# Changing a minibinder against a TusA family sulfurtransferase

The target is a TusA family sulfurtransferase from Piscirickettsiaceae.

Target sequence: MPSIKEHNPKEIIDATGLKCPMPVIKLQQAVRKLAEGEIVSIIFTDPGAEKDIKMWSKINRHHVIESLEEQTQALTSYQIFIKVKSTS

Starting binder: NHKFRFKNPSPYELRFARTLARRTVETAKRKGYDAEGVRELLEELEREIEEGSAQALADMIAIAPVVLN

Predicted structure:
């Protein structure tokens, strides 16, 4: 299974425990500091945040590389890898 | 082709941004989202838009649909 180190992201954002829309807000704040072509990853637990992050990425023309889901003992967590403003 | 990022927003852009921010916070409250977090973000973006930040306007336009839809 892929790990959080897969794709070698420049930053990994911990948005676990945050309620919508705060995960995508945190992502936007982090991406402001990143250059085109850099990869960011975000980990979250609110299942509604996946839709938010994908919609936001499409609007900004970022490229969603991979979406992962992991079940732990009592909690499902999600991880998304995004390439900033992919030009091709 | 060159582009400048420093630009004073038009009164129309300011009114649009303020209206969009208000509706977005109201919708977040109605939907049970983290409306306080939304308000804080949008207030910061409004200040940046007033100062001429095209990035802040773009950020608001990207976030608002996430809440509204």
């Amino acid at each position: 299974m892929p790990s959080i180190k897969e794709h070698n992201p420049k930053e990994i954002i911990d948005a676990t425990g945050l309620k919508c829309p705060m995960p995508v807000i945190k992502l936007q704040q982090a991406v402001r500091k990143l250059a085109e072509g850099e990869i960011v990853s975000i980990i979250f637990t609110d299942p509604g945040a996946e839709k938010d992050i994908k919609m936001w990425s499409k609007i900004n023309r970022h490229h969603v590389i991979e979406s992962l889901e992991e079940q732990t003992q009592a909690l499902t967590s999600y991880q998304i890898f995004i390439k900033v403003k992919s030009t091709s | 082709n060159h582009k400048f990022r420093f630009k004073n927003p038009s009164p129309y852009e300011l009114r649009f941004a303020r209206t969009l921010a208000r509706r977005t916070v109201e919708t977040a409250k109605r939907k049970g989202y983290d409306a306080e977090g939304v308000r804080e973000l949008l207030e910061e973006l409004e200040r940046e838009i007033e100062e001429g930040s095209a990035q802040a306007l773009a950020d608001m336009i990207a976030i608002a649909p996430v809440v509204l839809n």

All structures and shifts in binding described here are predictions, not measurements.

## Asp59Glu

Problem: Does the Asp59Glu mutant bind worse than the starting design?

Solution: No, it is predicted to bind better. On binder helix 3, Asp59 packs against target Gln28 and forms a salt bridge with target Arg32. Glutamate keeps both contacts and also packs against that arginine, probably thanks to its longer reach. This mutant becomes the incumbent, the best design so far.

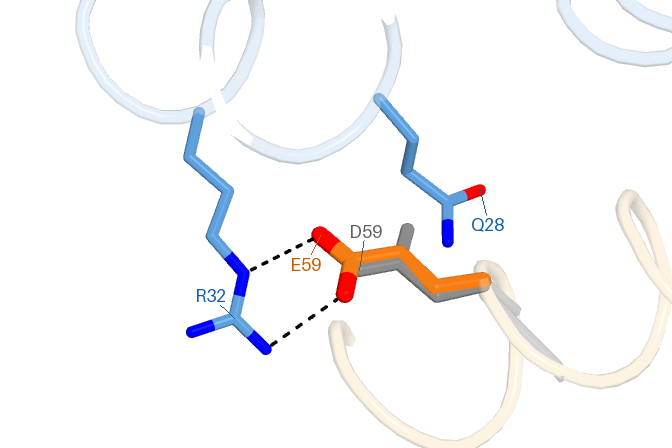
Asp59Glu, with the old side chain gray, the new one orange, and target Gln28 and Arg32 blue. Each close-up shows one of several predicted models, with close polar atoms joined by dashes; some don't hold up in repeat predictions, and the text doesn't count them.

## Ala62Leu and Val66His

Problem: Should we expect Ala62Leu with Val66His to leave binding intact, or alter it?

Solution: Alter it, much for the worse in the prediction. On helix 3, Ala62 grazes the target, while Val66 rests against target Asp52, Met55 and Trp56. The mutant cannot be placed reliably. Polar histidine may suit that largely greasy patch poorly, but either change could be responsible.

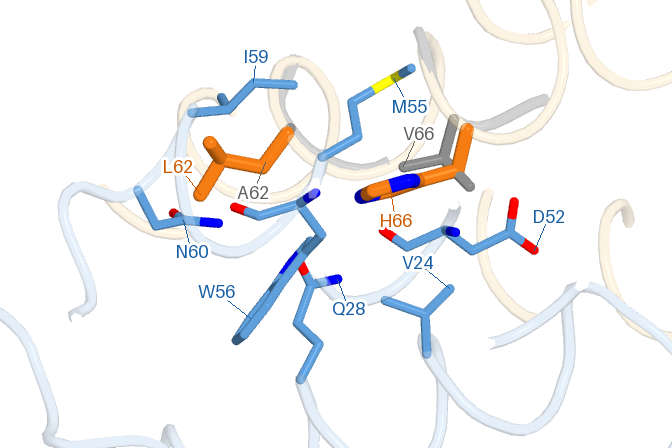
Ala62Leu and Val66His laid onto the earlier pose, near target Met55, Trp56 and Ile59.

## Leu41Tyr and Val66Ile

Problem: Do Leu41Tyr and Val66Ile weaken the interaction?

Solution: No, the modelled interaction tightens. On helix 2, tyrosine keeps leucine's contact with target Ile25, reaches target Gln29 and hydrogen-bonds to target Gln28. Isoleucine covers the same patch as valine, perhaps more fully. Binder Glu59 trades its packing against target Arg32 for a backbone hydrogen bond with Gln28. The credit cannot be divided, and both changes join the incumbent.

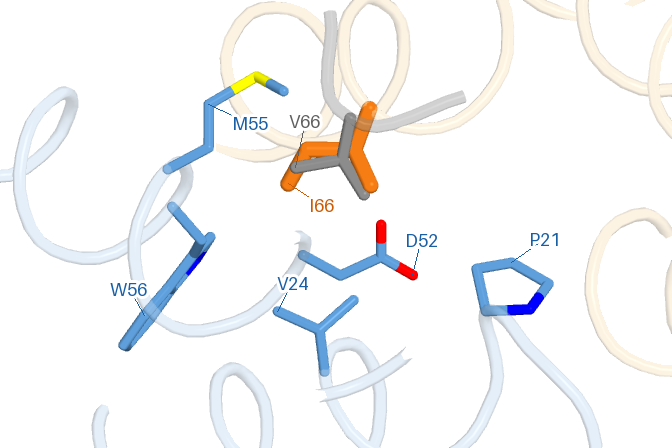
Val66Ile beside target Asp52, Met55 and Trp56.

## Ala56Val and Glu59Gln

Problem: Is Ala56Val with Glu59Gln a gain or a loss for binding?

Solution: A large predicted loss. Binder position 56, on helix 3, only brushes target Arg32 before and after. Gln59 packs against that arginine but, being uncharged, loses the salt bridge. This is the likely cause, although the changes are not separated.

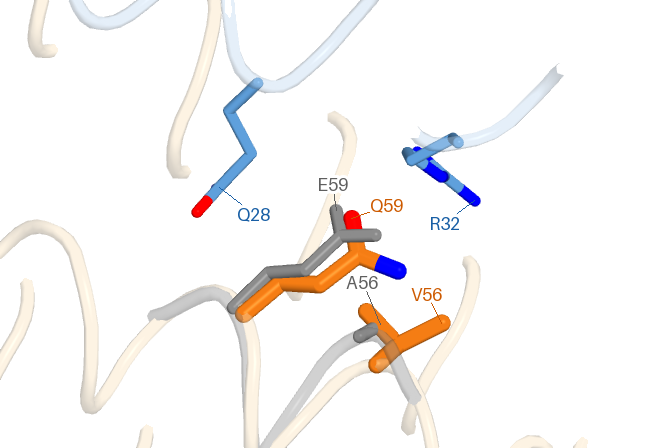
Ala56Val and Glu59Gln beside target Gln28 and Arg32.

## Glu48Arg

Problem: Is Glu48Arg a favorable change for binding?

Solution: It is predicted to be neutral. A salt bridge from helix 2 to target Arg32 gives way to neighboring positive charges. Among other shifts, binder Glu44 now pairs with that arginine, which may soften the cost. The incumbent keeps Glu48.

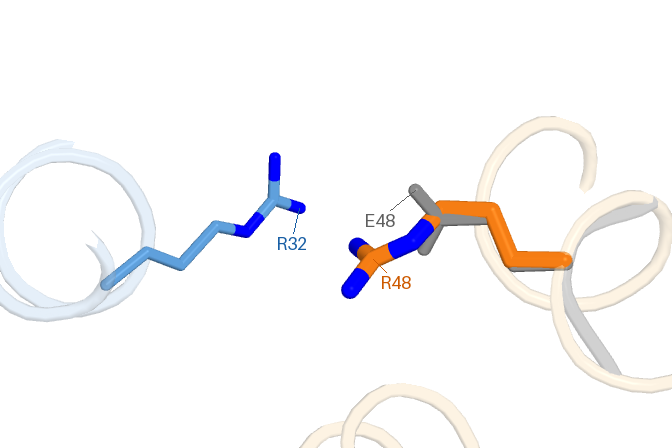
Glu48Arg beside target Arg32.

## Leu45Tyr and Glu48Lys

Problem: Does the mutant with Leu45Tyr and Glu48Lys bind worse than the incumbent?

Solution: Yes, far worse by prediction. On helix 2, Leu45 skims target Arg32 while Glu48 pairs with it. No dependable pose emerges for the mutant. Since arginine is tolerated at binder position 48, charge reversal alone seems an incomplete explanation.

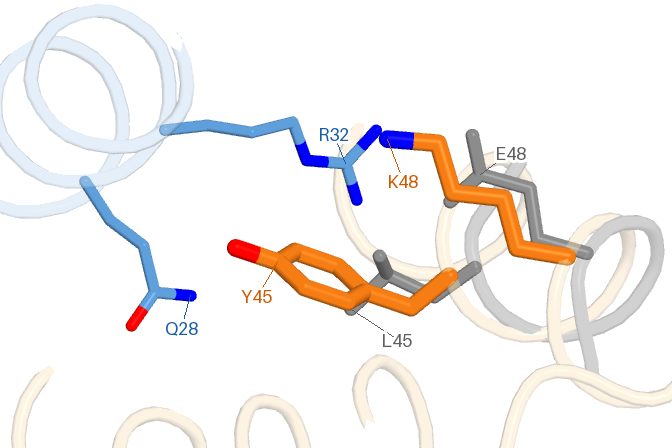
Leu45Tyr and Glu48Lys laid onto the earlier pose, near target Gln28 and Arg32.

## Ala62Asp

Problem: Should Ala62Asp leave binding intact, or shift it?

Solution: Leave it intact, the prediction says. Alanine lies at the fringe of target Gln28, Ile59 and Asn60. Aspartate settles against that isoleucine, whose hydrocarbon side chain presumably offers a charge little reward. Alanine stays.

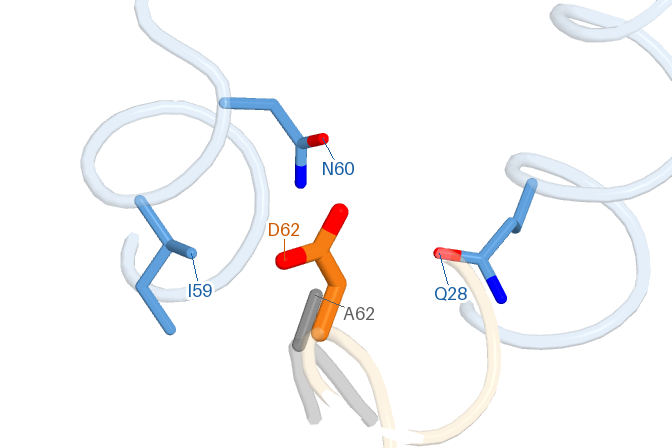
Ala62Asp beside target Gln28, Ile59 and Asn60.

## Val38Pro and Glu48Lys

Problem: Do Val38Pro and Glu48Lys weaken the interaction?

Solution: Yes, the computed interaction weakens sharply. Binder Val38 ordinarily meets target Pro21, and Glu48 pairs with target Arg32, but the mutant's placement is uncertain. Proline may distort helix 2, though Glu48Lys appears in another large loss and could also contribute.

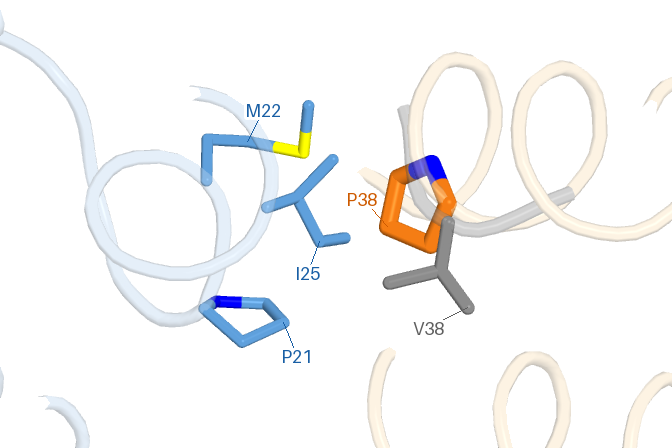
Val38Pro laid onto the earlier pose, near target Pro21, Met22 and Ile25.

## Ala56Met and Ile66Leu

Problem: Do Ala56Met and Ile66Leu amount to a gain or a loss?

Solution: A predicted loss. Methionine packs against target Arg32, which alanine hardly reaches, and that arginine swaps binder Glu48 for Glu44 as a partner. Leucine keeps target Met55 and Trp56 but exchanges Asp52 for Val24. The patch may prefer the branching of isoleucine or valine, though neither change is tested alone.

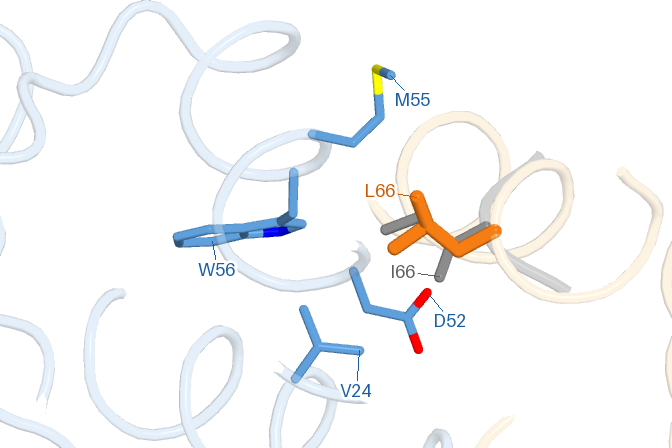
Ile66Leu beside target Val24, Asp52, Met55 and Trp56.

## Ala56Ile and Ile66Leu

Problem: Are Ala56Ile and Ile66Leu favorable for binding?

Solution: No, they are predicted to be strongly unfavorable. No trustworthy pose shows what becomes of the contacts around target Arg32 and Trp56. Only binder position 56 differs from the previous mutant, suggesting that isoleucine fits there less easily than flexible methionine.

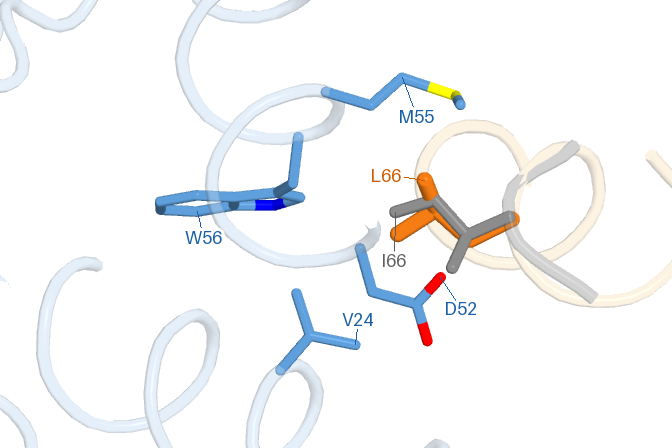
Ile66Leu with target Val24, Asp52, Met55 and Trp56.

## Val38Ile and Gln55Leu

Problem: Is the mutant with Val38Ile and Gln55Leu a worse binder than the incumbent?

Solution: No, their predicted binding is comparable. Isoleucine keeps valine's contact with target Pro21 and adds target Ile25. On helix 3, leucine lies against target Arg32, as glutamine does. The extra packing brings no clear benefit, and neither change is kept.

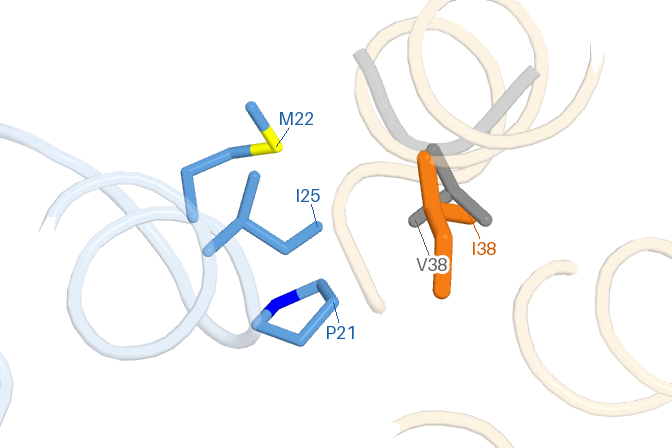
Val38Ile beside target Pro21, Met22 and Ile25.

## Asp34Tyr

Problem: Should we expect Asp34Tyr to preserve binding, or alter it?

Solution: Alter it, with a steep predicted decline. In a binder loop, Asp34 makes a backbone-to-backbone hydrogen bond with target Cys20 and packs against target Met22. Tyrosine holds no lasting contact, and binder Glu48 also loses its salt bridge. The bulky ring probably keeps the loop from seating.

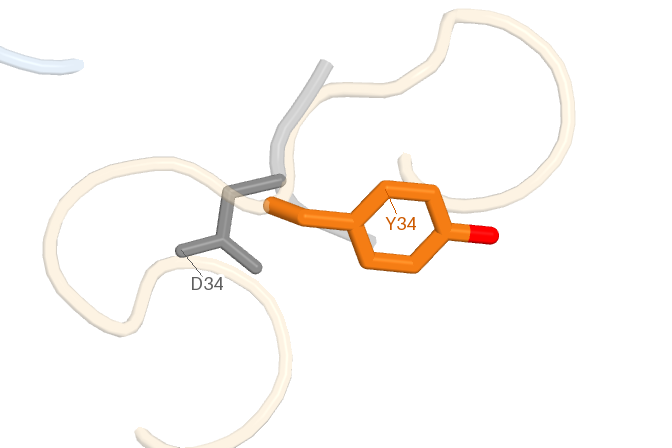
Asp34Tyr, with the old binder laid onto the new pose.

## Gly37Tyr and Ile66Tyr

Problem: Do Gly37Tyr and Ile66Tyr weaken the interaction?

Solution: Yes, severely in the prediction. Gly37, on helix 2, just reaches target Met22, and binder Ile66 occupies the patch around target Trp56. The mutant finds no convincing pose. Either new ring might crowd the interface.

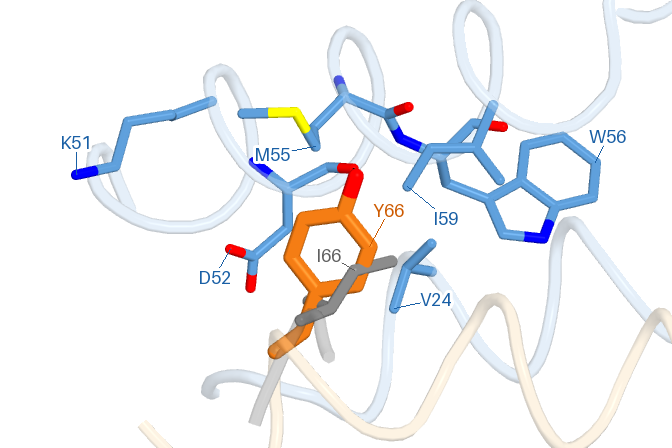
Ile66Tyr near target Asp52, Met55 and Trp56.

## Gln55Arg and Pro65Ile

Problem: Is Gln55Arg with Pro65Ile a gain or a loss?

Solution: A predicted gain. Arginine retains glutamine's packing against target Arg32 despite their like charges. Binder Pro65 has no stable contact in the incumbent, whereas isoleucine packs against target Ile59. That hydrophobic contact, and relieving helix 3 of a proline, could explain the result, but neither change is isolated. Both enter the incumbent.

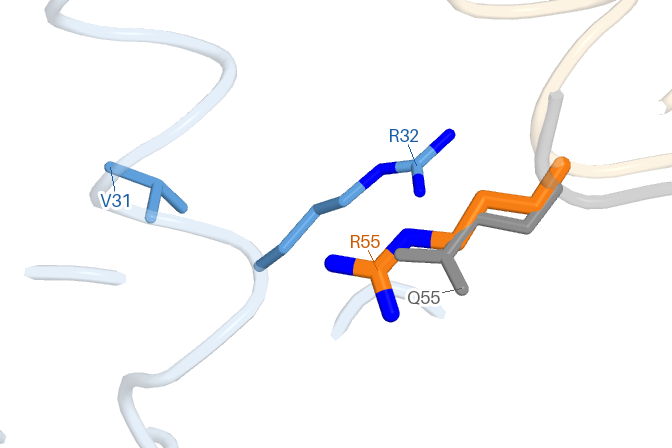
Gln55Arg beside target Val31 and Arg32.

## Glu44Asp

Problem: Does Glu44Asp favor binding?

Solution: It is computed to be neither helpful nor harmful. On helix 2, Glu44 only grazes target Gln29, and the shorter aspartate makes no persistent contact, so little seems at stake. Glu44 remains.

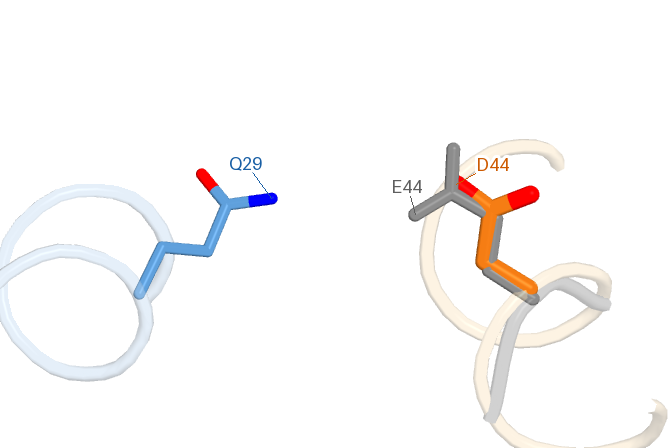
Glu44Asp near target Gln29.

## Tyr41Glu

Problem: Does the Tyr41Glu mutant bind worse than the incumbent?

Solution: No, they are comparable in the prediction. Glutamate still meets target Ile25, hydrogen-bonds to target Gln29 instead of Gln28, and bridges to target Arg32. Meanwhile, binder Glu48 loses its own bridge and binder Ile63 leaves target Gln28, so gains and losses may cancel. Tyrosine stays.

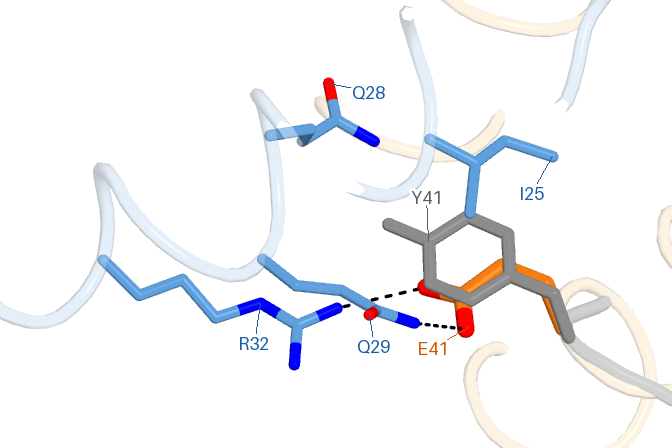
Tyr41Glu beside target Ile25, Gln28, Gln29 and Arg32.

## Asp34Asn and Glu48Ala

Problem: Should Asp34Asn with Glu48Ala leave binding intact, or shift it?

Solution: Shift it, for the worse by prediction. Asparagine preserves the contacts with target Cys20 and Met22 but drops aspartate's contact with target Lys19. Alanine gives up the bridge to target Arg32, although binder Glu44 forms one. Each change removes an acid near a positive target residue, so either could matter.

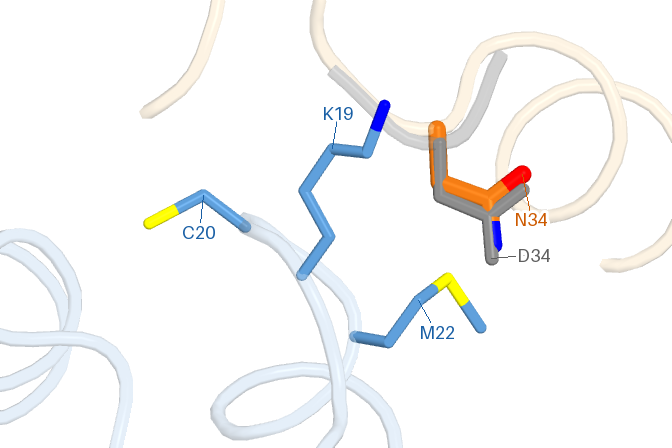
Asp34Asn beside target Lys19, Cys20 and Met22.

## What this target wants

The best design carries Leu41Tyr, Gln55Arg, Asp59Glu, Pro65Ile and Val66Ile. It is predicted to bind far better than the start, with a confidently modelled interface.

Final binder: NHKFRFKNPSPYELRFARTLARRTVETAKRKGYDAEGVREYLEELEREIEEGSARALAEMIAIAIIVLN

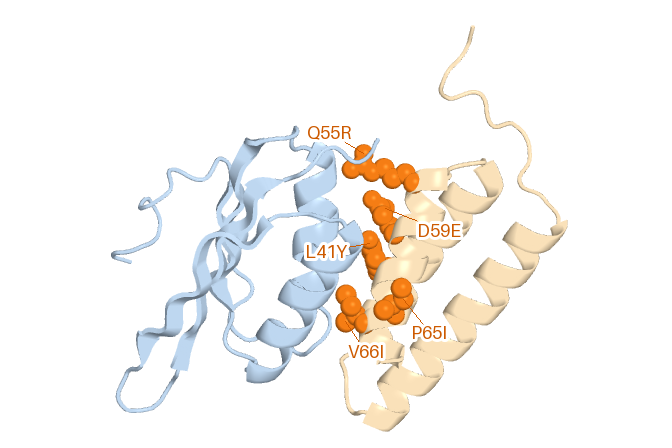
The final complex, with the target pale blue, the binder pale orange and the changed side chains as orange spheres.

Around target Gln28 and Arg32, the predictions favor a long acidic side chain at binder position 59, where glutamate is the only change to improve the design by itself. Binder Glu48 adds a salt bridge but is sometimes replaceable, and position 55 accepts glutamine, leucine or arginine. Binder position 41 does comparably with tyrosine or glutamate, both of which touch target Ile25 and hydrogen-bond nearby.

They also favor moderately sized hydrophobic side chains: binder Ile66 against target Met55 and Trp56, Ile65 against target Ile59, Ile63 against target Ile25, and Val38 and Val67 against target Pro21. In the binder loop, Tyr33 packs against target Cys20 and Pro21, while a compact Asp34 supports the backbone hydrogen bond.

The clearest thing to avoid is a bulky ring at binder position 34. Paired changes also argue, less directly, against histidine, tyrosine or leucine at binder position 66, larger residues at 56, proline at 38, lysine at 48 and removing the charge at 59.